Substitutions at the interface between a nanobody and a Cuscuta HMA protein

The target was an HMA domain-containing protein from Cuscuta sect. Cleistogrammica, possibly a single domain of the full protein. Its modelled binding site covered several strands, nearby loops and the C-terminal tail. Nothing was measured in the laboratory: every structure and outcome was computed.

Target sequence: MSNHEVCGMEMRINLDCPACCKKMDRILLRMKEIEKRKIDGKNNMVVVCGRFDYAEVAIKIRKKMRRRVEILDVQMFTAQPE

Starting nanobody: EVQLVESGGGLVQPGGSLRLSCTTSTSINSIFSEGWYRQAPGKQRELVASILARTRINYADSMKGRFTISRDNARNTVFLEMNNLTTEDTAVYYCNADVFRRGGGTQDYWGQGTQVTVSS

The two are predicted to dock like this:
């Protein structure tokens, strides 16, 4: 994937407690391929963006969280020159 | 560089309405998040409304139902429609866009702000 292309993925995942939201944040922070993230525990949603294969990222998150991950949307963005 | 230009602020009576506009110099295809923040005198800047990754609209709880964020992609313009205004809505309103960069991550850009004053 070129540095011009950014993959964005919206996922639904059960985040039924504050500890789960903190765990998700820690997991995503350690994944270097994720450049931006937004965790919305109230709505059981996570958005991640970066230069990655979305299926591989979804699998990693499912394994680390030990919870079902639903991919709701996948988009491609174009990064601007520095 | 990305530039944002706000317009539409002004003086309005309580119960009134205003529509703010923000024109950006980059397309929605490069935007991680965009939206509106506001800052009243002596207070911290706070989120009003945002659009995340082209799909997710969020409102601060106190604005829900009164304010509507929308976008015209052809004109690269984000709107904030504000209804049933009260004096507590008096603030400078700022447009924001967080834009993907080739070097990785994103960069925030801010407009100059537009004053909204709600007064009898």
């Amino acid at each position: 994937m070129s540095n011009h292309e950014v993959c964005g993925m919206e996922m639904r995942i059960n985040l039924d407690c504050p500890a789960c939201c903190k765990k998700m944040d820690r997991i995503l922070l350690r994944m270097k391929e994720i450049e931006k993230r937004k965790i919305d525990g109230k709505n059981n949603m996570v958005v991640v963006c970066g230069r990655f294969d979305y299926a591989e990222v979804a699998i990693k998150i499912r394994k680390k969280m030990r919870r079902r991950v639903e991919i709701l949307d996948v988009q491609m963005f174009t990064a601007q020159p520095e | 560089e990305v530039q944002l230009v706000e317009s539409g602020g002004g003086l309005v009576q309580p119960g009134g309405s205003l529509r703010l506009s923000c024109t950006t110099s980059t397309s929605i295809n490069s935007i991680f998040s965009e939206g509106w923040y506001r800052q009243a005198p002596g207070k911290q800047r706070e989120l009003v409304a945002s659009i995340l990754a082209r799909t997710r609209i969020n409102y601060a709880d106190s604005m829900k139902g009164r304010f509507t964020i929308s976008r015209d992609n052809a004109r690269n313009t984000v709107f904030l429609e504000m209804n049933n205004l009260t004096t507590e809505d008096t603030a400078v309103y700022y447009c924001n866009a967080d834009v993907f960069r080739r070097g990785g991550g994103t960069q925030d850009y801010w407009g100059q702000g537009t004053q909204v004053t709600v007064s009898s």

Residues were numbered sequentially along each chain, without an antibody numbering scheme. Each variant was made from the current lead, the best nanobody up to that point.

The first variant combined R to G at position 101 with T to A at position 106, both in CDR3, and was predicted to bind more weakly. Glycine kept a backbone hydrogen bond to target R51 but lost arginine's contacts with target Q80, P81 and E82. Alanine, lacking a hydroxyl, gave up threonine's hydrogen bond to target K36 and only grazed it. Either loss could have mattered, and neither substitution was kept.

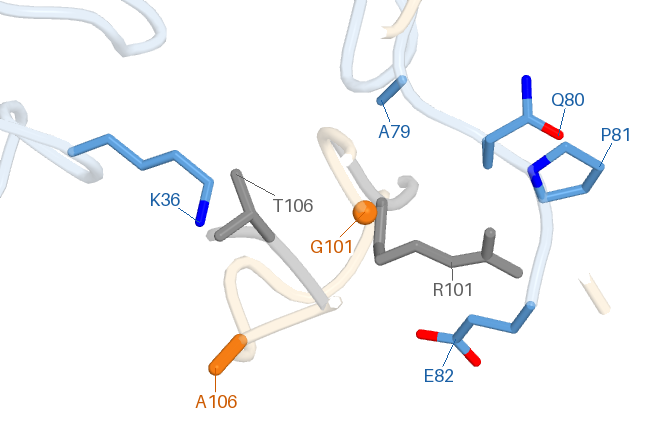
R to G at position 101 and T to A at position 106 near target K36, Q80 and E82, with old side chains gray, new ones orange and target residues blue. Each close-up shows one of several predicted models, with close polar atoms joined by dashes; the description keeps to bonds found in a majority of the models.

Pairing S to T at position 30 in CDR1 with F to L at position 100 in CDR3 left predicted binding about the same. Threonine lost serine's hydrogen bonds to target T78 and Q80. Leucine covered the same nonpolar patch as phenylalanine, formed by target V6, C49, F77 and A79, suggesting that an aromatic ring was not essential there. The starting design remained the current lead.

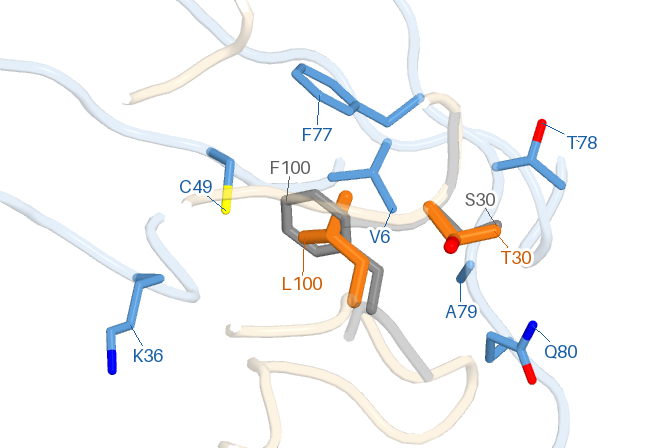
S to T at position 30 and F to L at position 100, with target V6, C49, F77 and Q80.

R to M at position 102 in CDR3 also made little difference to predicted binding and was set aside. Hydrogen bonds to target H4 and R51 disappeared, but methionine still lay against target H4, A79, Q80 and P81. The positive charge therefore seemed dispensable.

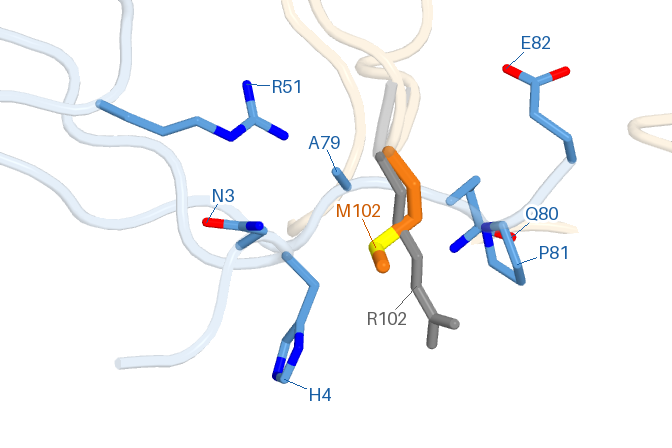
R to M at position 102, with target H4, A79, Q80 and P81.

With R to W at position 101 and G to L at position 104, the nanobody was predicted to bind far more weakly. Tryptophan touched target Q80 and P81, but the backbone bond to target R51 was gone, and leucine found no stable partner. Binder G105 also lost its bond to target E35. A bulky ring, the loss of a flexible glycine, or both may have distorted CDR3, and the pair was discarded.

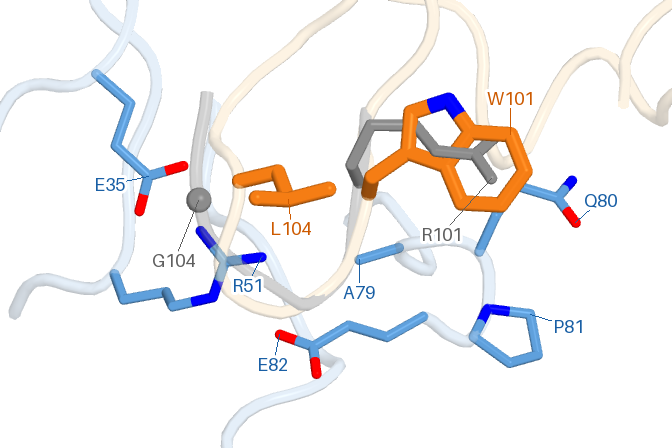
R to W at position 101 and G to L at position 104, with target E35, R51 and Q80.

F to W at position 32 in CDR1 gave a variant predicted to bind more tightly. Phenylalanine had rested against target K36 and C49, and tryptophan kept both while reaching target R37 and V47. Its larger ring probably covered more of the strand surface, where even charged residues offer nonpolar stretches. This variant became the current lead.

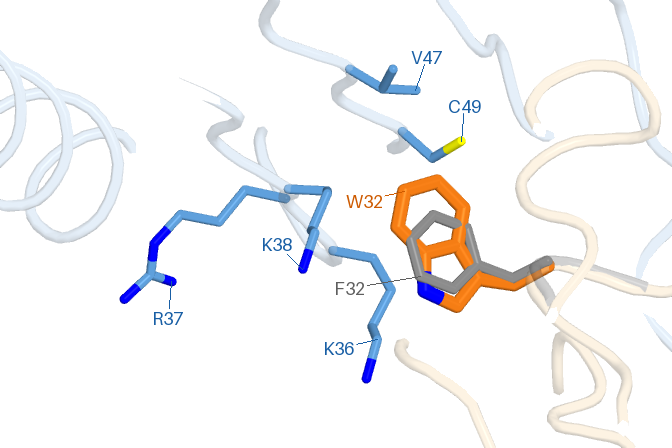
F to W at position 32, with target K36, R37, V47 and C49.

A to I at position 53 in CDR2 was predicted to tighten binding further. Alanine had supplied only a backbone hydrogen bond to target Q75. Isoleucine preserved it and added packing against target V47 and F77, apparently filling hydrophobic space beyond the reach of a methyl group. The current lead now carried W32 and I53.

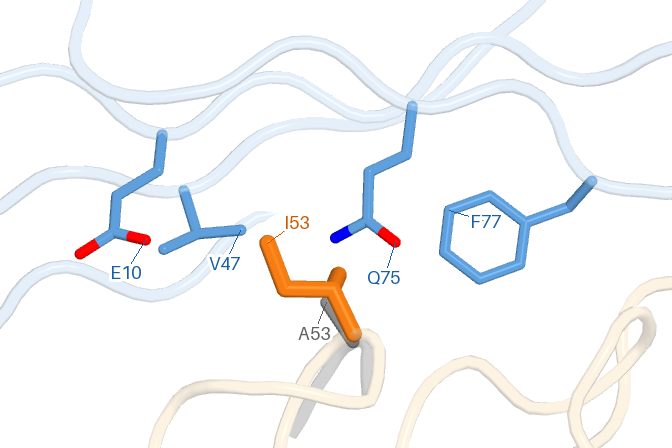
A to I at position 53, with target V47, Q75 and F77.

After G to R at position 103 in CDR3, predicted binding was essentially unchanged. Neither residue made lasting contact with the target, and the loss of some neighbouring contacts to target Q80 and P81 carried no evident cost. The current lead stood.

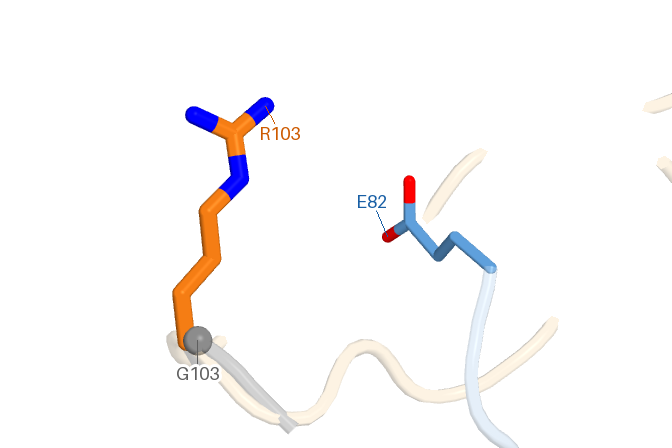
G to R at position 103, with target E82.

N to D at position 29 in CDR1, together with T to V at position 106, was likewise predicted to be neutral and was not adopted. Position 29 bonded to target T78 through its backbone, which aspartate could do equally well. Valine packed against target K36, as threonine did in the current lead. The salt bridge from binder D98 to that lysine was lost without an apparent net penalty.

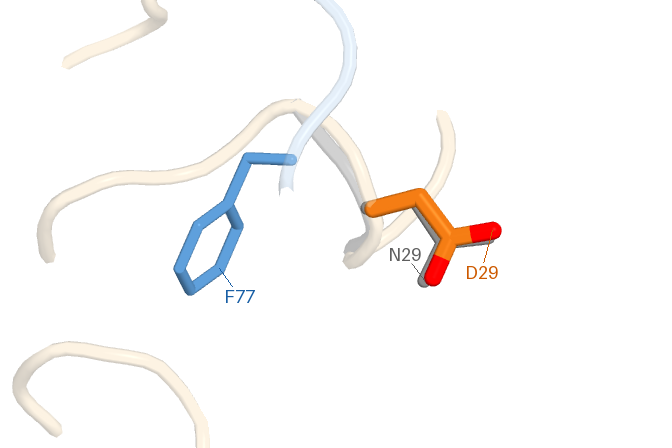
N to D at position 29, with target F77.

The variant with L to I at position 52 in CDR2 was predicted to bind about as tightly as the current lead, which was retained. Isoleucine stayed against target K38 but left target V47. New contacts from binder R54 and T55 to target Q75 may have compensated.

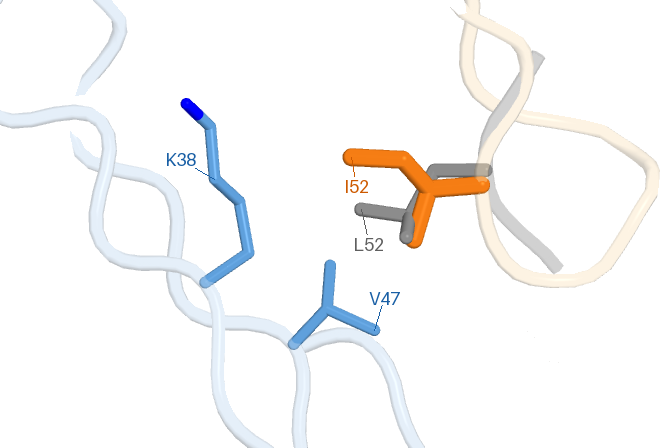
L to I at position 52, with target K38 and V47.

R to V at position 101 had no appreciable effect on predicted binding and was not kept. Valine gave up contacts with target Q80 and P81 while retaining packing against target E82 and the backbone bond to target R51. Arginine's length and charge were evidently not required.

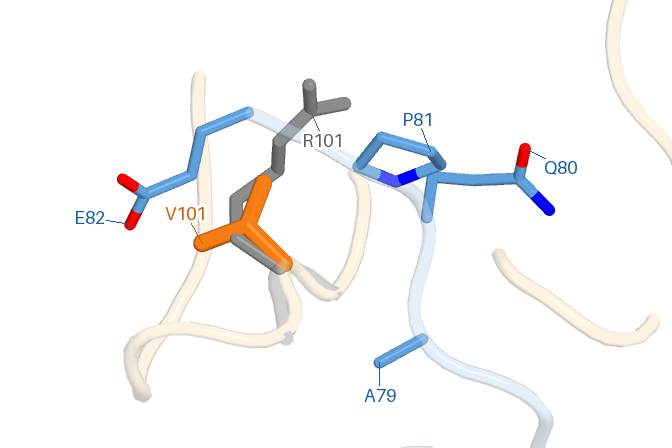
R to V at position 101, with target Q80, P81 and E82.

When R to W at position 101 was combined with G to K at position 105, the variant was predicted to bind much more weakly and was dropped. Binder positions 101 and 102 both lost their backbone bonds to target R51. Lysine forfeited glycine's bond to target E35 and formed nothing stable in its place. Both W101 variants thus lost similar anchors, but each also replaced a glycine, so tryptophan could not be singled out.

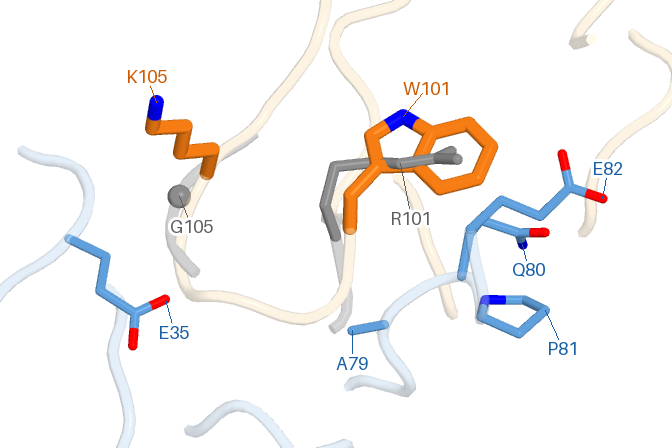
R to W at position 101 and G to K at position 105, with target E35, Q80 and E82.

F to T at position 100 with T to Q at position 106 also weakened predicted binding greatly. Of the nonpolar patch under phenylalanine, the small, polar threonine reached only target V6, while glutamine lost touch with target K36. Binder I53 and R102 lost hydrogen bonds too. Since leucine had been tolerated at position 100, uncovering the patch was a plausible cause, although the substitutions were not separated. Both were rejected.

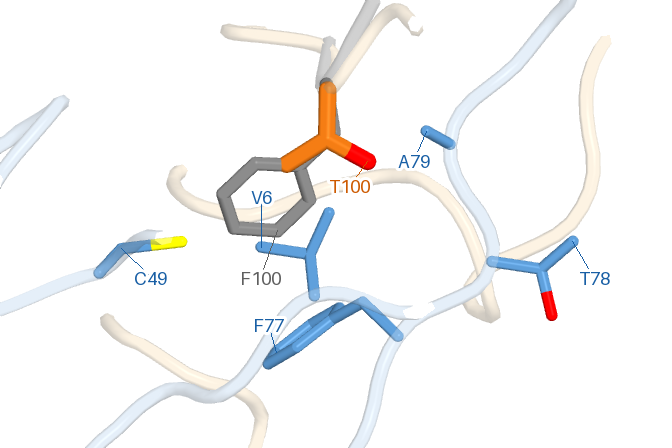
F to T at position 100, with target V6, C49, F77 and A79.

R to T at position 102 left predicted binding roughly level, and the current lead was unchanged. Threonine shed several of arginine's contacts but still packed against target H4, A79 and P81 and kept backbone bonds to target R51 and Q80. As with methionine, modest packing and backbone contact appeared sufficient.

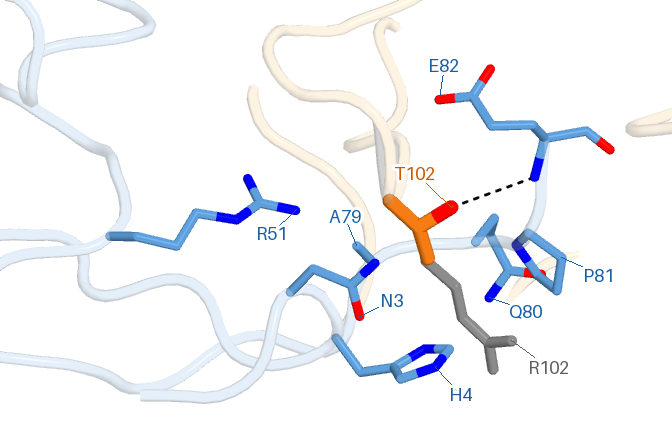
R to T at position 102, with target H4, R51, A79 and P81.

S to H at position 30 produced no clear shift in predicted binding and was not carried forward. Histidine exchanged serine's hydrogen bond to target Q80 for added bonding and packing at target T78. Binder R101 and R102 meanwhile lost hydrogen bonds, possibly offsetting any gain.

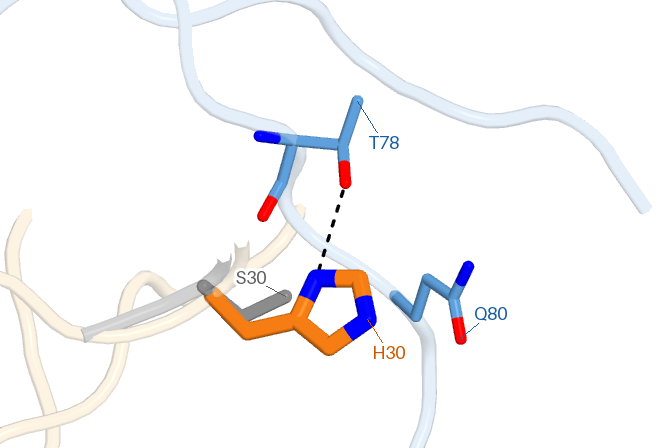
S to H at position 30, with target T78 and Q80.

A variant carrying R to Y at position 56 in CDR2 and G to R at position 103 was predicted to bind more tightly. Binder R56 had formed a salt bridge with target E10 and touched target M45. Tyrosine instead lay across target E10, M45 and V47 and hydrogen-bonded to target D40, a mixed surface suited to a ring with a polar tip. Binder R103 only brushed target R51 and had been neutral alone, so tyrosine probably supplied the gain. Both substitutions entered the current lead.

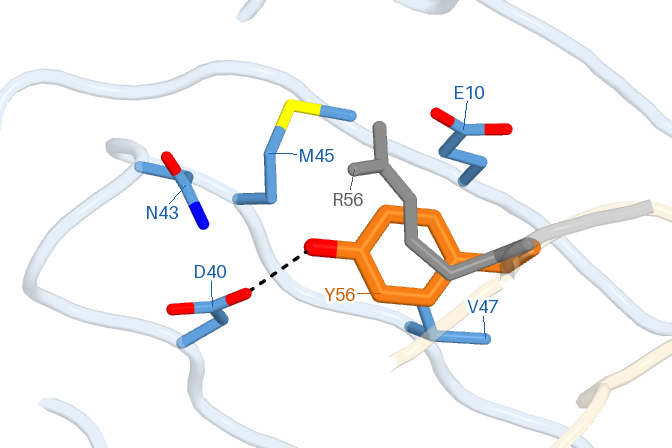
R to Y at position 56, with target E10, D40, M45 and V47.

With I to A at position 53 and Y to R at position 56, restoring the original CDR2, the nanobody was predicted to bind more weakly. Alanine no longer reached target V47 or F77. Arginine recovered the salt bridge to target E10 but lost tyrosine's contacts with target V47 and D40. The result agreed with the earlier gains at these positions, and the reversal was rejected.

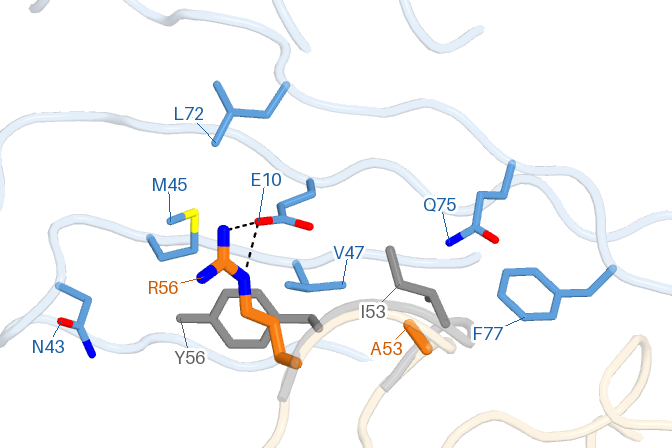
I to A at position 53 and Y to R at position 56, with target E10, M45, V47 and F77.

The best design overall carried W32, I53, Y56 and R103 and was predicted to bind far more tightly than the starting nanobody, with a confidently modelled interface.

Final nanobody: EVQLVESGGGLVQPGGSLRLSCTTSTSINSIWSEGWYRQAPGKQRELVASILIRTYINYADSMKGRFTISRDNARNTVFLEMNNLTTEDTAVYYCNADVFRRRGGTQDYWGQGTQVTVSS

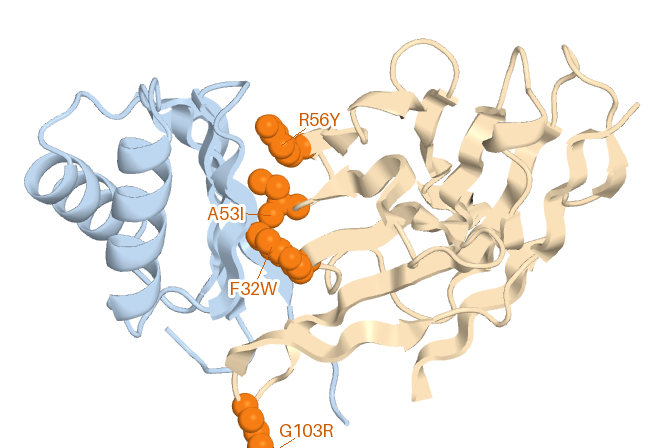
The final complex, with the target pale blue, the nanobody pale orange and side chains that differ from the start as orange spheres.

Taken together, the predictions favored fuller coverage of the target's strands around V47, C49 and F77. They preferred a large aromatic side chain at binder position 32, a branched hydrophobic one at 53 and, most likely, an aromatic one able to hydrogen-bond at 56. All three of these reached target V47. Binder position 100 appeared to need a sizeable nonpolar residue such as phenylalanine or leucine.

Binder positions 29, 30, 52, 102 and 103 tolerated the replacements tried, and valine was accepted at 101 and 106. The predictions disfavored paired changes that trimmed both 101 and 106, put threonine at 100 with glutamine at 106, or combined tryptophan at 101 with the loss of glycine at 104 or 105. In CDR3, they favored keeping the nonpolar patch covered and the backbone within bonding reach of target E35 and R51.